A glutamine on one helix of the target sits where the antibody's heavy and light chains meet, and both chains touch it. The target is a stress-response A/B barrel domain-containing protein from Gelatoporiaceae, possibly just one domain of it, and the binder is an antibody Fv. No experiments stand behind what follows: structures and binding effects are all computational predictions.

Target sequence: MTVQHIVIAKFRNDESDEAKEQVFEKLSQLLGGIPAIKDFHVGPPILPGGARGFDFGMTLRFDDTEGFFEYVQHPNHEKIIAYLQPIVKESIAYPVDSPAQSKL

Starting design: VH: EVQLVQSGAEVKKPGASVKVSCKASGYTLTPDEAHWVRQAPGQGLEWMGRIDIGSGDTNYAQKFQGRVTMTRDTSISTAYMELSRLRSDDTAVYYCARRFFGYWGQGTLVTVSS VL: QSVLTQPPSVSEAPRQRVTISCSGSSSKFESLKFHWYQQLPGKAPKLLIYYNKKRKAGVSDRFSGSKSGTSASLAISGLQSEDEADYYCAASDDGMTYVVFGGGTKLTVL

In silico complex, binder last:
């Protein structure tokens, strides 16, 4: 019933660790302003050698598809796109329908 | 702000085909997709179909099945709608809508006349 | 064969409230999601309400949507001359892979 939304992205240029941290902080501020997002994480890959050149990712959790489309239509979604456009060359967006949950 | 750029107006003869394009600027944080909606002069909105730009998967309205083909170019985030065997009642403004109808293009007038 | 029926026109005085109805032709509309669009003269449509009652950001809270069974309603309170437009309902599955539009309603503010 929940939606887990996955986004991974490549920077246009190499970024310093400091510049990346600023990007993640800005994304976290904007994502945190979207009530439909029940949980989110933003950061670099822990295994960059296997990341196929993707420099960072984020995961967003929603209670249902209604919540996912609220995120799609939210003004902070547009602010994030405008912020990333000059610094990201490629992204993949993959909303996962999650009917089964971990029993860990 | 996302902007949708549609191709320019077209004049066609009956029996011809028309291909309209719709390019979105910027990257997306949601699956990239486009809907096509037309509006004949003085008439209402009519959904024609949609395409998932990433996969190429399509869903067409039954009325247009067999005459409409929706395609895409993933490298430039552009959707295309081609309508074949045109007739005079296909004269309309053709809109693309993206981001799940959150954004609409300004429309492309297609005129079909002999 | 799925049809959404809207009144062709409605009118109401300024500052009053108007409701625009949208009726589905079969029971399958009970599971569908309703959306509402405003089209100003000579302009492209603009999303107002999605998923029955969610208001798109930037849309005045004078606009509200509701659903009952196979039907939906758009209510506009505090009518202003700028609200004169055509209004379309639409219905879709959850993922918006299939969509049907109503015939549209012309709103006149007298």
């Amino acid at each position: 019933m929940t939606v887990q939304h996955i986004v991974i992205a490549k920077f246009r240029n190499d970024e310093s660790d400091e510049a990346k941290e600023q990007v993640f902080e800005k994304l976290s501020q904007l994502l945190g302003g979207i009530p439909a997002i029940k949980d989110f994480h933003v950061g670099p890959p822990i295994l960059p050698g296997g990341a196929r050149g993707f420099d960072f990712g984020m995961t967003l959790r929603f209670d249902d598809t209604e919540g996912f489309f609220e995120y799609v239509q939210h003004p902070n979604h547009e602010k994030i796109i405008a912020y990333l456009q000059p610094i990201v060359k490629e992204s993949i967006a993959y909303p996962v329908d999650s009917p089964a949950q971990s029993k860990l | 702000e996302v902007q949708l750029v549609q191709s320019g107006a077209e004049v066609k003869k009956p029996g011809a085909s028309v291909k309209v394009s719709c390019k979105a600027s910027g990257y997306t944080l949601t699956p990239d997709e486009a809907h096509w909606v037309r509006q004949a002069p003085g008439q209402g909105l009519e959904w024609m179909g949609r395409i998932d730009i990433g996969s190429g998967d399509t869903n067409y309205a039954q009325k247009f099945q067999g005459r409409v083909t929706m395609t895409r170019d993933t490298s430039i985030s552009t959707a295309y709608m081609e309508l074949s065997r045109l007739r005079s009642d296909d004269t309309a403004v053709y809109y693309c809508a993206r981001r799940f109808f959150g954004y609409w293009g300004q429309g492309t007038l297609v005129t079909v006349s002999s | 064969q799925s049809v959404l029926t809207q009144p062709p026109s409605v009118s109401e005085a300024p500052r009053q409230r108007v409701t625009i109805s949208c009726s589905g032709s079969s029971s399958k509309f009970e599971s569908l999601k309703f959306h509402w669009y405003q089209q100003l003269p000579g302009k492209a449509p603009k999303l107002l309400i999605y998923y029955n009652k969610k208001r798109k950001a930037g849309v005045s809270d004078r606009f509200s949507g509701s659903k009952s069974g196979t039907s939906a309603s758009l209510a506009i309170s505090g009518l202003q001359s700028e609200d004169e437009a055509d209004y379309y309902c639409a219905a879709s599955d959850d993922g918006m892979t299939y969509v049907v539009f109503g015939g549209g309603t012309k709103l006149t503010v007298l």

Numbering runs sequentially along each chain, so that glutamine is target Gln73. Binder residues are marked heavy or light. Each mutant is compared with the parent sequence, the best design so far.

## Mutant 1

What happens with heavy Leu29→Ile/Pro31→Asn/Arg99→Asp and light Tyr50→Phe?

Result: The combination is predicted to be very harmful, and no reliable pose emerges. In the parent, heavy Leu29 nestles against target Met58, His77, Ile80 and Ile81, while heavy Arg99 forms a salt bridge with target Glu78. Aspartate would put like charges together there, a plausible cause, though no change is tested alone.

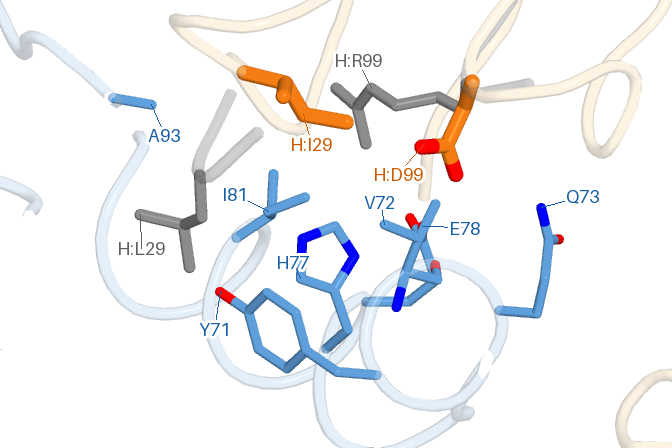
Heavy Leu29→Ile/Arg99→Asp laid onto the parent's pose, with old side chains gray, new ones orange, and target residues including Tyr71, Glu78 and Ile81 blue. In every panel, a dashed line is a polar contact in that particular model; the description keeps to bonds found in a majority of the models.

## Mutant 2

How does heavy Gly102→Ala with light Val99→Thr, one change in each CDR3, fare?

Result: The pair is expected to reduce affinity. Heavy Gly102 only grazes target Gln73, and light Val99 has no lasting target contact. With the mutant's pose uncertain, contacts do not explain the loss.

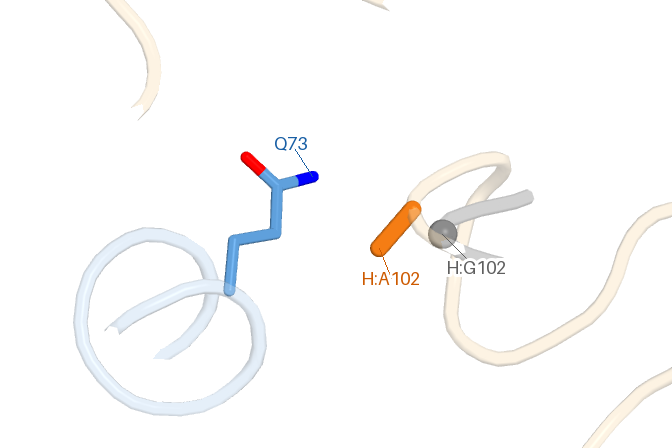
Heavy Gly102→Ala beside target Gln73.

## Mutant 3

What does heavy Tyr27→Arg/Leu29→Thr do in CDR-H1?

Result: It is expected to reduce affinity sharply. Heavy Tyr27 lies against target Gln85 and Val88, and heavy Leu29 occupies a largely hydrophobic patch. The mutant cannot be placed reliably, but charged and polar replacements probably suit these surfaces poorly.

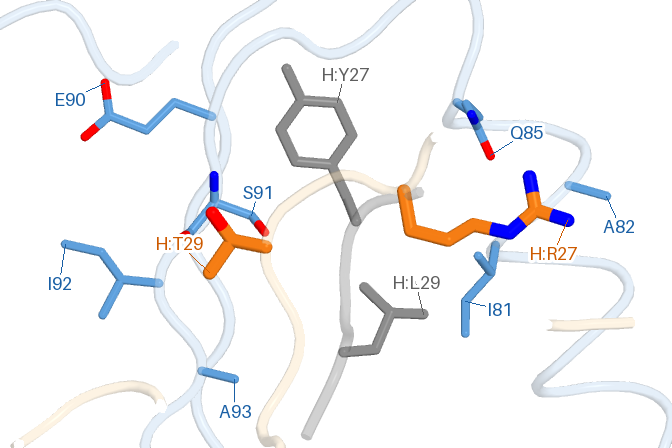
Heavy Tyr27→Arg/Leu29→Thr on the parent's pose, near target Ile81, Gln85 and Ser91.

## Mutant 4

What about heavy Ala34→Val, further along CDR-H1?

Result: This change is predicted to be harmful. The alanine makes no steady target contact, and the mutant has no dependable pose. A branched side chain might disturb the loop's support, but contacts offer no explanation.

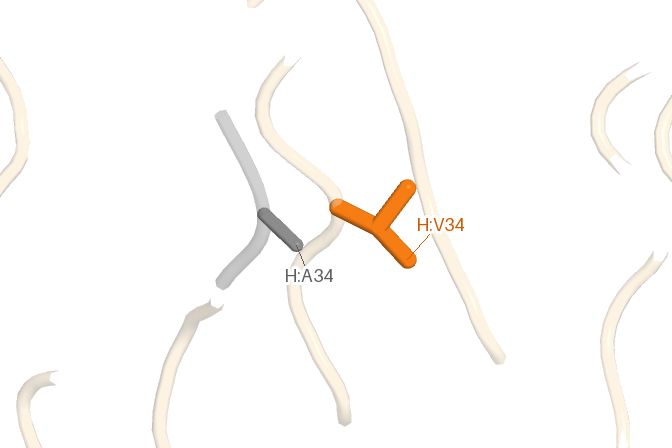
Heavy Ala34→Val, with no target residue close enough to draw.

## Mutant 5

What follows from light Tyr50→His, in the framework?

Result: A large drop in affinity is predicted, along with an uncertain pose. The tyrosine rests on target Glu70 and Gln73. This lone change suggests that a smaller, more polar ring covers that helix poorly, and that framework residues can matter greatly.

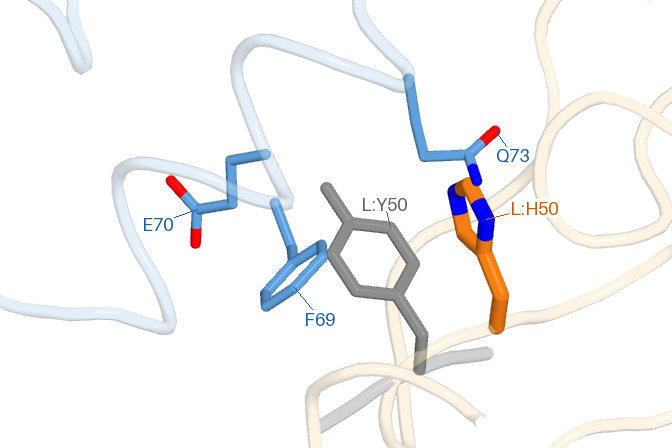
Light Tyr50→His near target Phe69, Glu70 and Gln73.

## Mutant 6

How do heavy Tyr27→Gln/Tyr103→Ala and light Tyr51→Arg behave together?

Result: They are predicted to be strongly harmful, leaving no trustworthy pose. Three contacting rings disappear: heavy Tyr27 from target Gln85 and Val88, heavy Tyr103 from target Glu78, and light Tyr51 from target Glu66 and Phe69. Lost packing is a likely reason, but the blame cannot be divided.

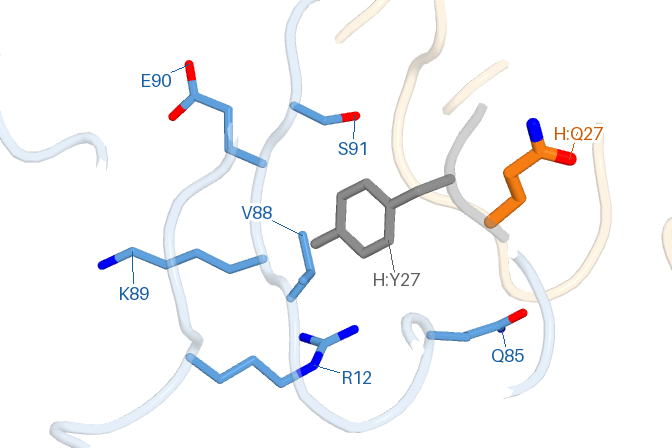
Heavy Tyr27→Gln on the parent's pose, near target Gln85, Val88 and Lys89.

## Mutant 7

What comes of heavy Thr28→Ser/Pro31→Arg/Arg99→Asp?

Result: Affinity is expected to fall steeply, and the pose is unresolved. Heavy Thr28 makes a backbone hydrogen bond to target Ser91, which serine could keep. Likelier culprits are the loss of heavy Pro31 against target Pro95 and, again, an aspartate facing target Glu78.

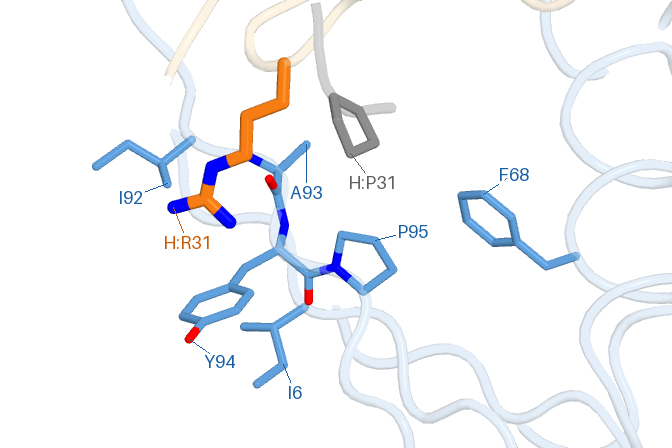
Heavy Pro31→Arg on the parent's pose, near target Phe68, Ala93 and Pro95.

## Mutant 8

What is the effect of heavy Tyr27→Ile/Tyr103→Phe with light Gly95→Ser?

Result: This set is expected to enhance affinity greatly, and it becomes the parent sequence. Heavy Ile27 keeps the contact with target Val88, adds Leu84 and makes a backbone hydrogen bond to Gln85. Heavy Phe103 still leans on target Glu78 but loses the hydrogen bond, while light Ser95, like the glycine, only brushes target Phe69. A better aliphatic fit at heavy 27 is plausible, though not isolated.

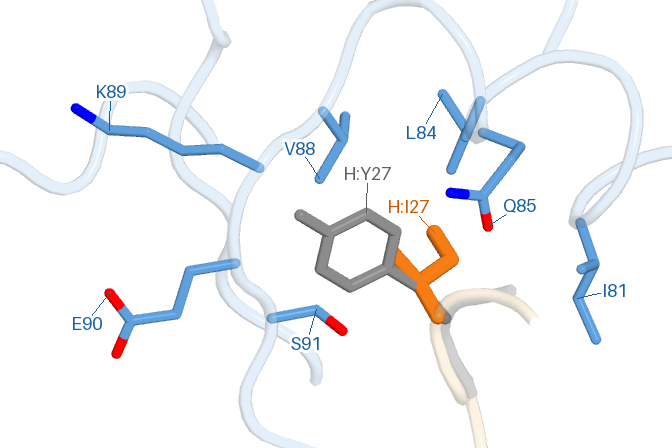
Heavy Tyr27→Ile among target Leu84, Gln85 and Val88.

## Mutant 9

Where does light Tyr50→Phe/Lys54→His/Lys56→Tyr/Asp94→Lys lead?

Result: The set is predicted to be helpful, and all of it is carried forward. Light Phe50 keeps the tyrosine's packing on target Phe69, Glu70 and Gln73. Light His54 gives up salt bridges to target Glu66 and Glu70, but packs on both and hydrogen-bonds to Glu66. Light Tyr56 lies against target Gln73 where lysine made a hydrogen bond, and light Lys94 gains a salt bridge to target Asp97.

Heavy Thr30 and Phe100 lose some packing, so the predicted gain is a net effect with no single author. Light Tyr50→Phe also appears in mutant 1, a reminder that a group's outcome says little about each member.

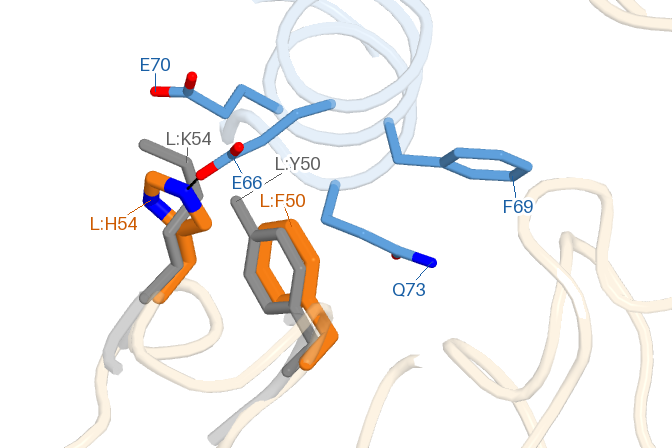
Light Tyr50→Phe/Lys54→His beside target Glu66, Phe69, Glu70 and Gln73.

## Mutant 10

How does heavy Leu29→Phe/Phe103→Tyr compare?

Result: It is expected to enhance affinity and becomes the new parent sequence. Heavy Phe29 keeps target Ile81 but leaves Met58, His77 and Ile80 for Leu84, Val88 and Ser91, giving up a backbone hydrogen bond to His5. Heavy Ile27 moves from target Leu84 to Lys89 and Glu90, and heavy Thr28 loses its bond to target Ser91. Heavy Tyr103 restores the hydrogen bond to target Glu78. Either the reseated loop or the returning hydroxyl could contribute.

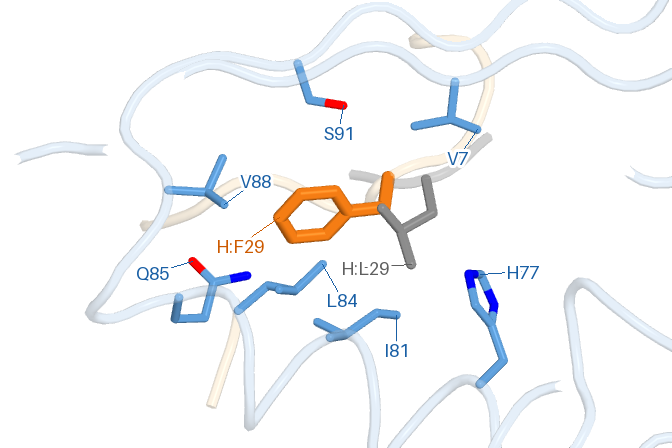
Heavy Leu29→Phe near target Ile81, Leu84, Val88 and Ser91.

## Mutant 11

What if heavy Phe29→Leu and light His54→Lys restore two starting residues?

Result: The reversal is predicted to be very harmful. Heavy Leu29 returns to target His77 and Ile80, with backbone hydrogen bonds to His5 and Tyr71, and heavy Ile27 loses target Lys89 and Glu90. Light Lys54 recovers both salt bridges. Regaining polar bonds evidently does not guarantee a better design.

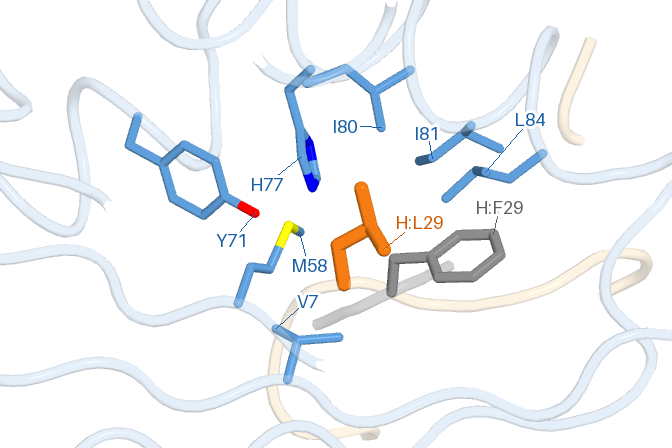
Heavy Phe29→Leu near target Tyr71, His77, Ile80 and Ile81.

## Mutant 12

What does light Phe50→Leu/Tyr51→Gly do at the start of CDR-L2?

Result: It is expected to reduce affinity greatly, and no convincing pose is found. The parent's two rings cover target Thr65, Glu66, Phe69, Glu70 and Gln73. Leucine offers less flat surface and glycine has no side chain, so much of that cover probably goes.

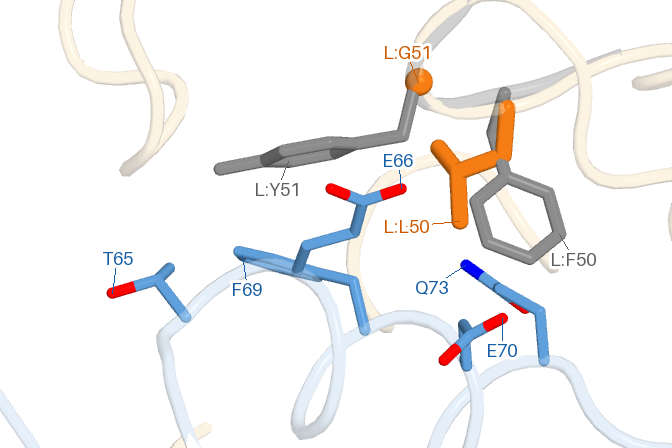
Light Phe50→Leu/Tyr51→Gly on the parent's pose, beside target Glu66, Phe69 and Gln73.

## Mutant 13

And light Met96→Val, in CDR-L3?

Result: This change is predicted to be harmless, with no clear gain, so methionine stays. Both side chains touch target Phe69, suggesting that a smaller hydrophobic residue can do the same job.

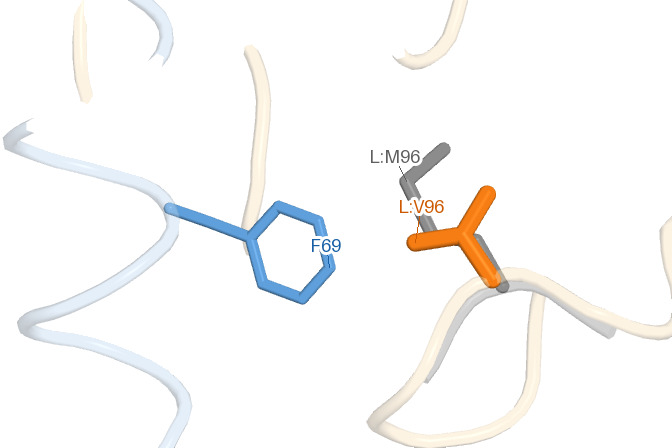
Light Met96→Val against target Phe69.

## Mutant 14

How does heavy Thr30→Phe fare alongside light Phe50→Tyr/Tyr56→Arg/Lys94→Asp?

Result: The combination is predicted to be severely harmful, and its pose is unreliable. Heavy Thr30 sits against target Val72, where a large ring may not fit. Light Tyr56, by now hydrogen-bonded to target Glu78 as well as resting on Gln73, is also lost. The other changes restore starting residues, and no single cause can be established.

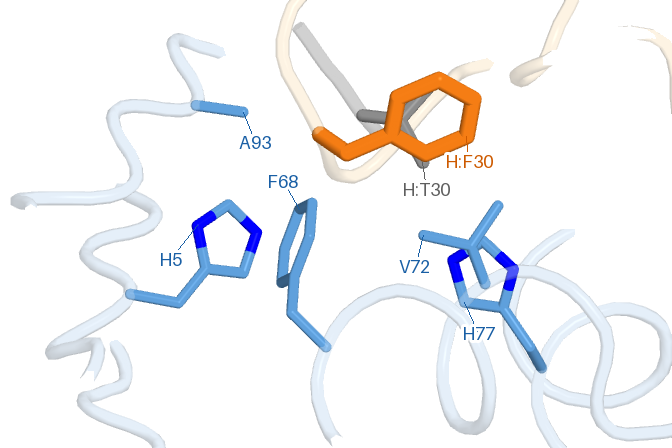
Heavy Thr30→Phe near target His5, Phe68 and Val72.

## Mutant 15

What happens with heavy Phe29→Val alone?

Result: A large loss of affinity is expected. Valine sits against target Val7, Met58, His77 and Ile80, with backbone hydrogen bonds to His5 and Tyr71, much as leucine did. Heavy Ile27 again loses target Lys89 and Glu90. This isolates the value of heavy Phe29, whose ring seems to seat the loop toward target Leu84 and Val88 in a way the smaller side chains do not.

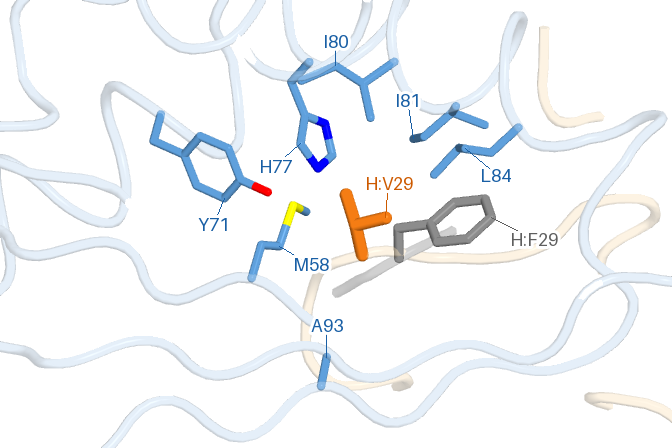
Heavy Phe29→Val near target Met58, Tyr71, His77 and Ile80.

## Mutant 16

What does heavy Arg99→Lys do in CDR-H3?

Result: The change is predicted to be helpful and joins the parent sequence. Lysine keeps the salt bridge to target Glu78, the hydrogen bonds to Gln73 and the Val72 backbone, and the contact with Ile81. It adds packing on target Val72, while heavy Tyr103 now packs on target Glu78. The slimmer side chain may fit more snugly while keeping the charge that aspartate reverses.

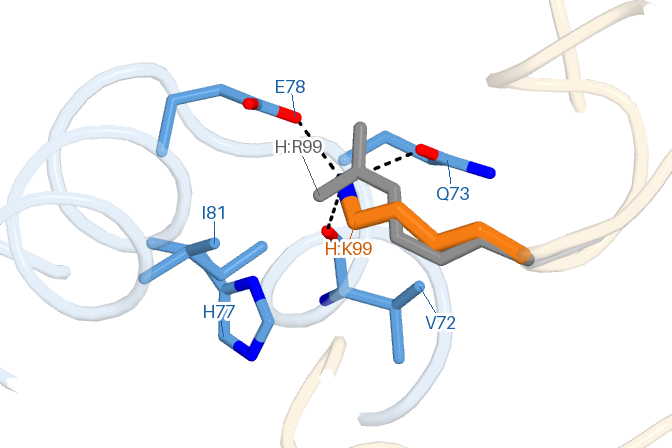
Heavy Arg99→Lys among target Val72, Gln73, Glu78 and Ile81.

## Mutant 17

What comes of heavy Thr30→Ser/Phe100→Thr with light His54→Arg?

Result: These changes are expected to reduce affinity considerably, and the pose becomes uncertain. Heavy Thr30 loses a methyl group beside target Val72, and heavy Phe100 loses the ring that meets target Phe69. Arginine at light 54 could pair with target Glu66 or Glu70, but any such benefit does not rescue the set.

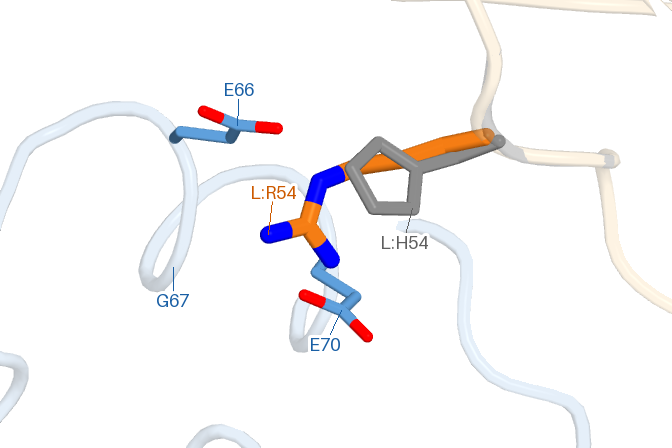
Light His54→Arg on the parent's pose, near target Glu66 and Glu70.

## The best design

Mutant 16 is the best overall, with a confidently modelled interface and predicted binding far better than the start. It carries heavy Tyr27→Ile/Leu29→Phe/Arg99→Lys and light Tyr50→Phe/Lys54→His/Lys56→Tyr/Asp94→Lys/Gly95→Ser.

Final design: VH: EVQLVQSGAEVKKPGASVKVSCKASGITFTPDEAHWVRQAPGQGLEWMGRIDIGSGDTNYAQKFQGRVTMTRDTSISTAYMELSRLRSDDTAVYYCARKFFGYWGQGTLVTVSS VL: QSVLTQPPSVSEAPRQRVTISCSGSSSKFESLKFHWYQQLPGKAPKLLIFYNKHRYAGVSDRFSGSKSGTSASLAISGLQSEDEADYYCAASDKSMTYVVFGGGTKLTVL

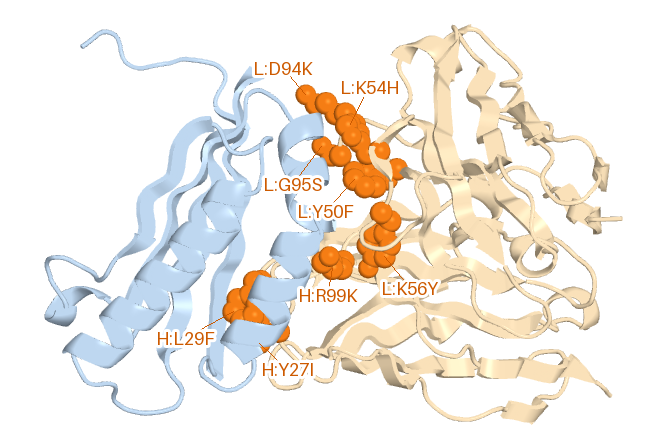
The whole final complex, with the target pale blue, the binder pale orange and side chains that differ from the start as orange spheres.

## What this target wants

The predictions favor hydrophobic cover from CDR-H1: phenylalanine at heavy 29 against target Ile81, Leu84 and Val88, with isoleucine at heavy 27 beside it. At target Glu78, they favor a positive charge at heavy 99, lysine over arginine, and the best design adds a hydrogen bond from heavy Tyr103.

Along the helix bearing target Glu66, Phe69, Glu70 and Gln73, they favor rings at heavy 100 and light 50, 51, 54 and 56, although most of that evidence comes from grouped changes. Light 96 accepts methionine or valine.

The clearest changes to avoid are valine at heavy 29 or 34 and histidine at light 50. Combinations that put an acid at heavy 99, make heavy 27 polar, replace heavy Thr30 or Pro31, or strip rings from the interface are also predicted to bind much less well.